Scientist: The target is an archaeal HIT domain-containing protein.

Target sequence: MPEDCIFCKFVSGKIKVDFIYESDNFFAFADANPKVKGHTLIIPKKHFVNSMDFPDSLASELFEAIKAVAKIRLKEGFEGFNLVQNNFEAAGQKVMHTHFHILPRKKGDGFRLNGL

Starting binder: MSQFASAFEYLGVSERDRRRFYDFLERAVDAGVDIGDDRTMERLAREARRFVRDVSRDELSVVMGLMIARIAADR

Structure prediction before any mutation:
């Protein structure tokens, strides 16, 4: 694992975070800088940079994790969610370890995804 | 403060500066900063730079967000 990757430090336990969900190849935890209530990240345990080097063989397990996290949030009273991944700096990727945002939503919550 | 030993090590905060950095974060908690607000976290990261080694602004914001949330939860 890259020595300076913060998300690799979360996976290894070097820096402690509380996990909301864990599977064989994924962790999910609260985003440290949440944009909406319940903002959650899903990350692979292995270091991939973004969609371009993320292996297709993990796709089914990824969607299992997405659904599990989404179900947790919907049971908490949210009415929907956005699934977002930013690929490369130009699209807003700031940590170079693959991560998927789950943004829980309620009607009228005031949060806007820019320009969609 | 001892719960943050790994975070201090990751950020390269010297032993001399750990109390000062922790006090800086406590003041942010007491001021009620919104760790989801990018402008606020950019300002905090600039102010914190004097305590930390060469880490990216984004990684510093992640670690500070975790620490602030933990300090606030312990209140």
């Amino acid at each position: 694992m890259p020595e300076d990757c913060i998300f690799c430090k979360f996976v290894s336990g070097k820096i402690k975070v509380d996990f909301i969900y864990e599977s064989d190849n994924f962790f999910a935890f609260a985003d440290a800088n949440p944009k909406v209530k319940g903002h959650t990240l899903i990350i692979p345990k292995k270091h991939f940079v973004n969609s371009m080097d993320f292996p297709d063989s993990l796709a089914s397990e990824l969607f299992e994790a997405i659904k599990a996290v989404a179900k947790i949030r919907l049971k908490e009273g949210f009415e929907g969610f956005n699934l977002v991944q930013n690929n490369f700096e130009a699209a807003g990727q700031k940590v170079m370890h693959t991560h998927f945002h789950i943004l829980p939503r309620k009607k009228g919550d005031g949060f806007r995804l820019n320009g969609l | 403060m001892s719960q943050f030993a790994s975070a201090f090590e990751y950020l390269g905060v010297s032993e001399r500066d750990r109390r000062r950095f922790y006090d800086f974060l406590e003041r942010a908690v007491d001021a009620g900063v919104d760790i989801g607000d990018d402008r606020t976290m950019e300002r905090l990261a600039r102010e914190a730079r004097r305590f930390v080694r060469d880490v990216s602004r984004d990684e510093l914001s992640v670690v500070m967000g975790l620490m602030i949330a933990r300090i606030a939860a312990d209140r």

All structures and binding effects here are predicted, not measured.

What comes of swapping the binder's isoleucine 35 to valine, in a loop?

Colleague: It scores far above the start and becomes the template for further swaps. Val35 keeps the backbone hydrogen bond to target Asn33 but loses contact with Pro34 in this prediction. Binder Tyr10 gains packing against target Asp4, and binder Val62 against target Ile6, so the smaller side chain may let the helices settle closer.

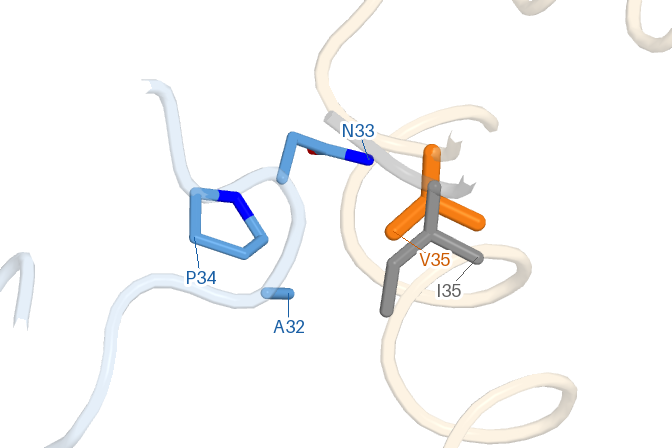
Isoleucine 35 to valine near target Asn33 and Pro34, with the old side chain gray, the new orange and target residues blue. Dashes in these pictures mark polar contacts in a single prediction; the description keeps to bonds found in a majority of the models.

Scientist: And arginine 70 to valine, in helix 4?

Colleague: Predicted binding is far weaker. Arg70 hydrogen-bonds to the target's Lys16 backbone, whereas Val70 lies against target Phe29 and Asp31, with the binder sitting differently. That rearrangement may matter more than any single bond.

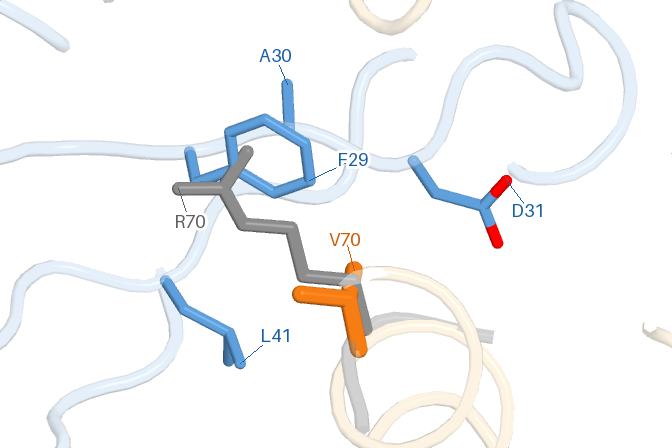
Arginine 70 to valine near target Phe29 and Asp31, with the old binder overlaid on the new pose.

Scientist: What about aspartate 58 to proline with alanine 69 to glutamine, both in helix 4?

Colleague: This design scores above the template and replaces it. Pro58 rests against target Lys94, as the aspartate does, while Gln69 adds a hydrogen bond to the target's Ala32 backbone where alanine has no steady contact. Glutamine's reach or proline's rigidity could help, but their effects aren't separated.

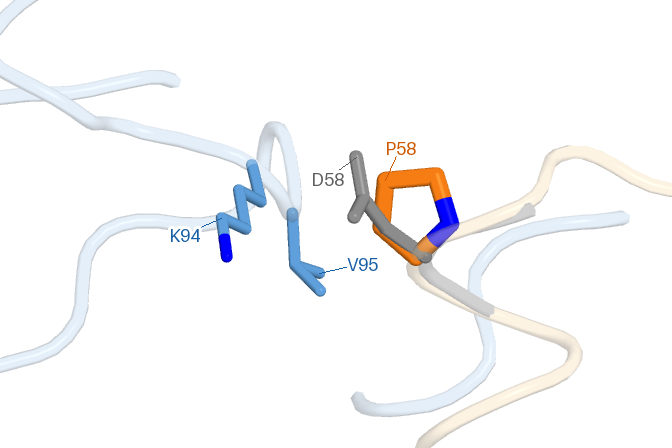
Aspartate 58 to proline beside target Lys94 and Val95.

Scientist: Arginine 20 to glutamate in helix 2, with valine 62 to isoleucine in helix 4?

Colleague: It scores about level, so the template stays. Neither residue at 20 steadily touches the target. Ile62 keeps valine's contacts with target Ile6 and Phe10 and adds Ala32, suggesting room for an extra carbon without a clear reward.

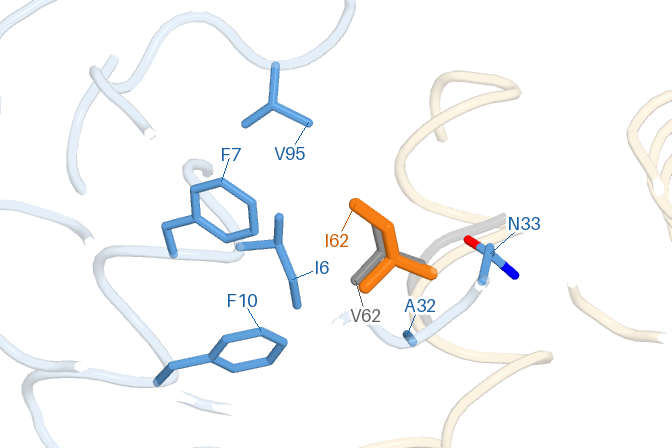
Valine 62 to isoleucine among target Ile6, Phe10 and Ala32.

Scientist: How about valine 35 to leucine, plus methionine 41 to alanine in helix 3?

Colleague: That is less likely to bind, by the model. In this template, Val35 touches target Pro34 and bonds through its backbone to Asn33; Leu35 merely leans on Asn33. Ala41 also loses methionine's glancing contact with that residue. Either swap could be responsible.

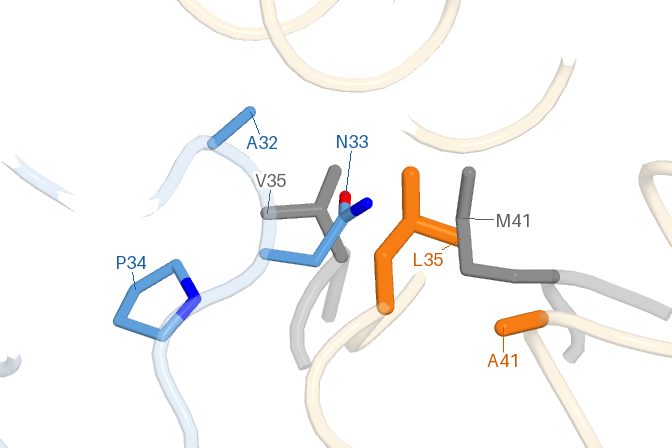
Valine 35 to leucine and methionine 41 to alanine near target Asn33 and Pro34.

Scientist: And glycine 36 to alanine, in the loop?

Colleague: It scores far below the template. The backbone hydrogen bond to target Lys35 survives, but binder Ser61 loses its backbone bond to target Asn33. The loop may need glycine's small size or flexibility to seat the rest of the binder.

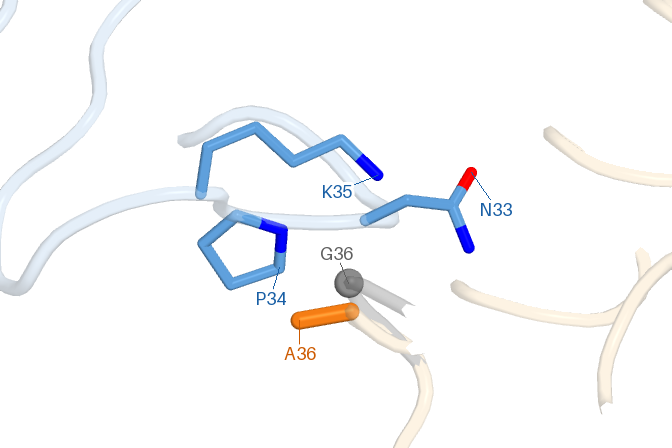
Glycine 36 to alanine beside target Asn33, Pro34 and Lys35.

Scientist: What of tyrosine 10 to phenylalanine in helix 1, together with valine 62 to isoleucine?

Colleague: Predicted binding is about the same, and neither swap is kept. Binder Phe10 retains the packing against target Asp4, Ile6, Lys9 and Ile15 but lacks tyrosine's hydrogen bond to the Asp4 backbone. Ile62 adds target Phe7 and Ala32, while binder Asp38 loses its salt bridge to target Lys94. The hydroxyl looks dispensable, unless isoleucine compensates.

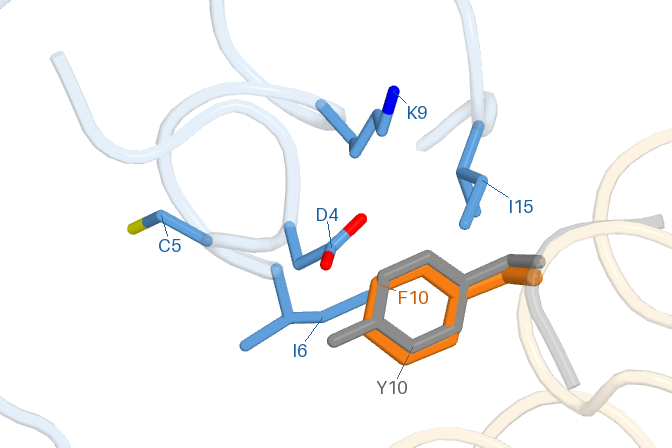
Tyrosine 10 to phenylalanine among target Asp4, Ile6, Lys9 and Ile15.

Scientist: Aspartate 38 to glutamate, in helix 3?

Colleague: The design scores roughly level with the template, which stays. Asp38 forms salt bridges with target Lys35 and Lys94; the longer Glu38 pairs only with Lys94. Negative charge near these lysines may be enough, whatever the exact pairing.

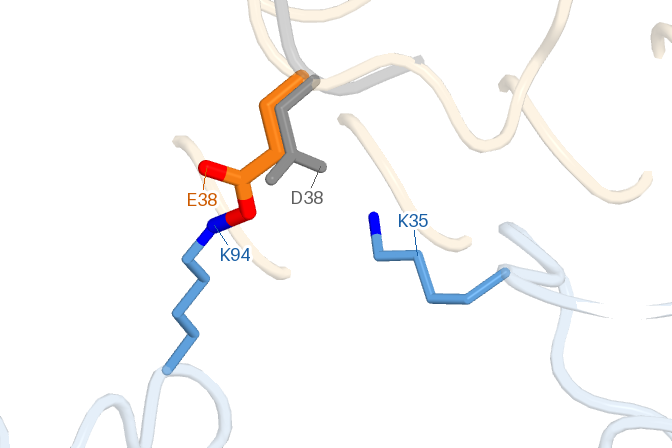
Aspartate 38 to glutamate near target Lys35 and Lys94.

Scientist: What does valine 35 to glutamine do?

Colleague: By the model, it is far less likely to bind. Valine engages target Asn33 and Pro34, but the glutamine design cannot be placed reliably, so its contacts are unknown. A long polar side chain may fit poorly where compact valine sits.

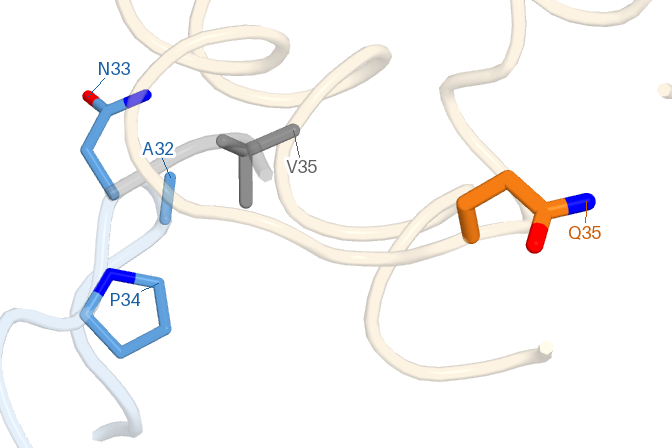
Valine 35 to glutamine, overlaid on the template's pose, near target Asn33 and Pro34.

Scientist: And arginine 70 to tryptophan?

Colleague: Predicted binding hardly changes, and arginine stays. Trp70 gives up the hydrogen bond to the target's Lys16 backbone and only grazes Ile15 and Lys16. That bond therefore seems optional, and valine's trouble here may come from its short, branched shape.

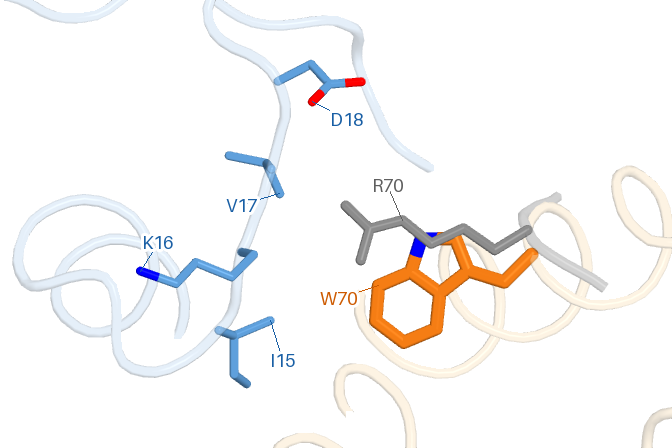
Arginine 70 to tryptophan beside target Ile15 and Lys16.

Scientist: Serine 61 to arginine, in helix 4?

Colleague: It is about as likely to bind, by the model, and isn't kept. The bond to target Asn33 persists, since it uses the binder's backbone. Arg61 brings positive charge near target Lys35 and Lys94, and binder Asp38 loses its bridge to the latter. A new hydrogen bond from binder Tyr10 to the target's Ile6 backbone may offset this.

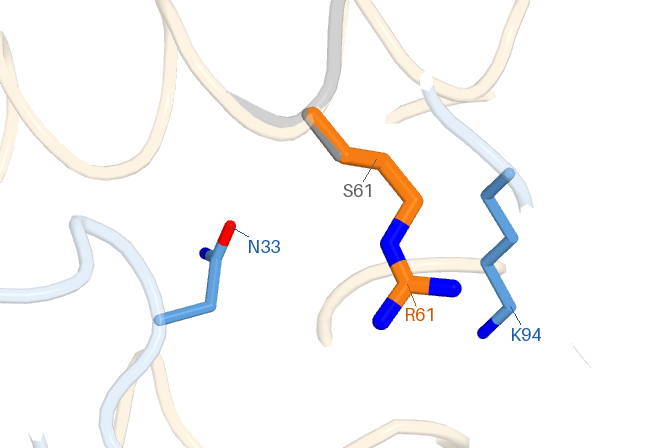
Serine 61 to arginine near target Asn33 and Lys94.

Scientist: How does leucine 66 to tryptophan fare, in the same helix?

Colleague: It scores below the template. Leucine nestles against target Phe10 and Val17; tryptophan trades Phe10 for Ile15 and bonds to the Lys16 backbone. Binder Tyr10, Val62 and Arg70 lose their respective contacts with target Ile15, Phe10 and Lys16, so the bulky ring seems to displace its neighbours.

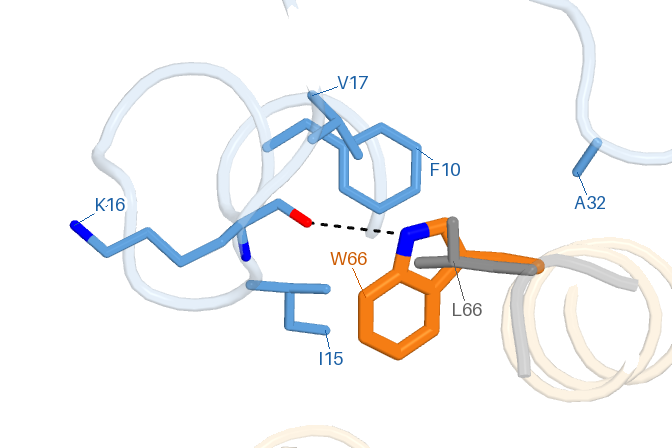
Leucine 66 to tryptophan among target Phe10, Ile15, Lys16 and Val17.

Scientist: Tyrosine 10 to phenylalanine, with glycine 65 to histidine in helix 4?

Colleague: Predicted binding is far weaker, and no dependable arrangement emerges. Gly65 just brushes target Ala32 and Asn33, perhaps leaving no room for a ring. Since phenylalanine is tolerated in the earlier pairing, histidine is the likelier cause, though it isn't tried alone.

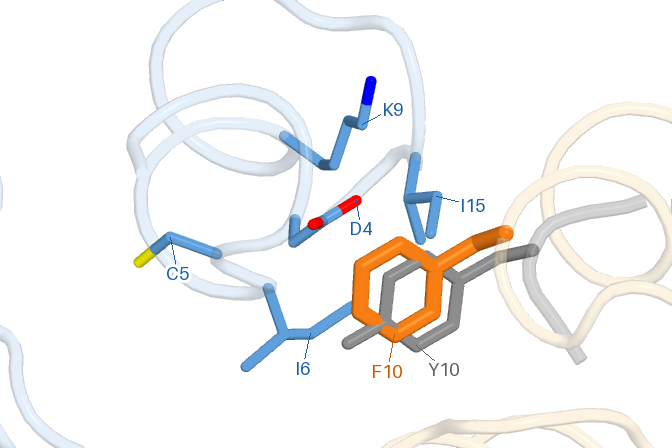
Tyrosine 10 to phenylalanine near target Asp4, Ile6, Lys9 and Ile15.

Scientist: What about tyrosine 10 to isoleucine, with arginine 53 to histidine in a loop?

Colleague: This one is less likely to bind, by the model. Ile10 keeps target Lys9 and Ile15 and adds Lys14, but no longer reaches Asp4 or Ile6. Binder Ser6 loses its hydrogen bond to the target's Lys14 backbone, and His53 lacks arginine's faint contact with target Asp4. Losing the ring plausibly matters most, but both swaps could contribute.

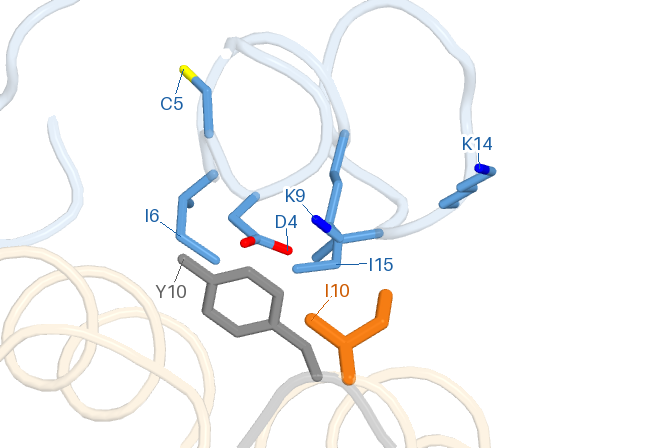
Tyrosine 10 to isoleucine among target Asp4, Lys9, Lys14 and Ile15.

Scientist: And tyrosine 10 to isoleucine with glutamine 69 to tyrosine?

Colleague: It scores far below the template, and its placement is too uncertain to read contacts. The swaps remove both Tyr10's ring and the glutamine that bonds to the target's Ala32 backbone. The steeper drop than in the previous design suggests that tyrosine suits position 69 poorly.

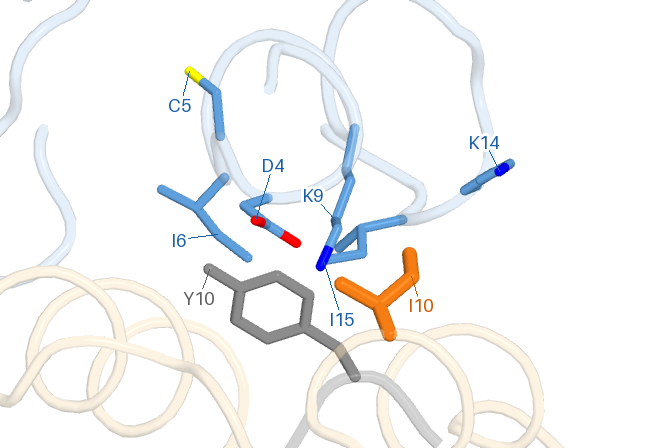
Tyrosine 10 to isoleucine near target Asp4, Ile6, Lys9 and Ile15.

Scientist: Serine 6 to valine in helix 1, with leucine 66 to methionine?

Colleague: Predicted binding is far weaker. Val6 touches target Lys14 but has no hydroxyl to bond with its backbone. Met66 keeps target Phe10 while exchanging Val17 for Ile15. The lost bond, the shifted packing or both could explain the drop.

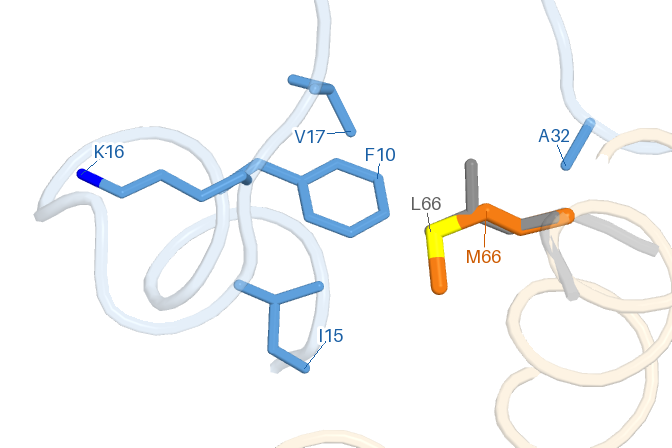
Leucine 66 to methionine among target Phe10, Ile15 and Val17.

Scientist: Which design comes out best overall?

Colleague: The one carrying isoleucine 35 to valine, aspartate 58 to proline and alanine 69 to glutamine. It scores far above the start, with a confidently predicted interface.

Its sequence: MSQFASAFEYLGVSERDRRRFYDFLERAVDAGVDVGDDRTMERLAREARRFVRDVSRPELSVVMGLMIQRIAADR

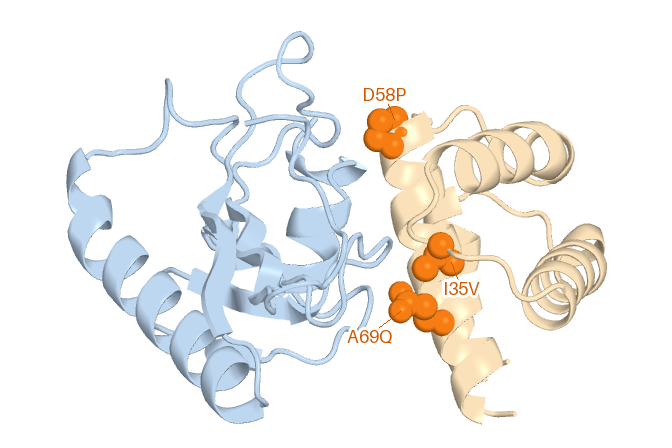
The whole final complex, target pale blue and binder pale orange, with side chains that differ from the start as orange spheres.

Scientist: So what does this target want from a binder?

Colleague: The predictions favor covering the target's hydrophobic Ile6, Phe10, Ile15 and Val17 with an aromatic ring at binder position 10, valine or isoleucine at 62 and leucine at 66. They also favor compact Val35 and Gly36, whose backbones bond to target Asn33 and Lys35, and Pro58 together with Gln69. Binder Ser6 and Gln69 supply hydrogen bonds to the target's backbone, and either acid at 38 can pair with target Lys94.

Position 61 tolerates arginine and 70 tryptophan. The predictions argue against glutamine or isoleucine at 35, alanine at 36, tryptophan at 66 and valine at 70. Rings at 65 or 69, isoleucine at 10, leucine at 35, and valine at 6 with methionine at 66 also look unfavorable, though that evidence comes only from paired swaps.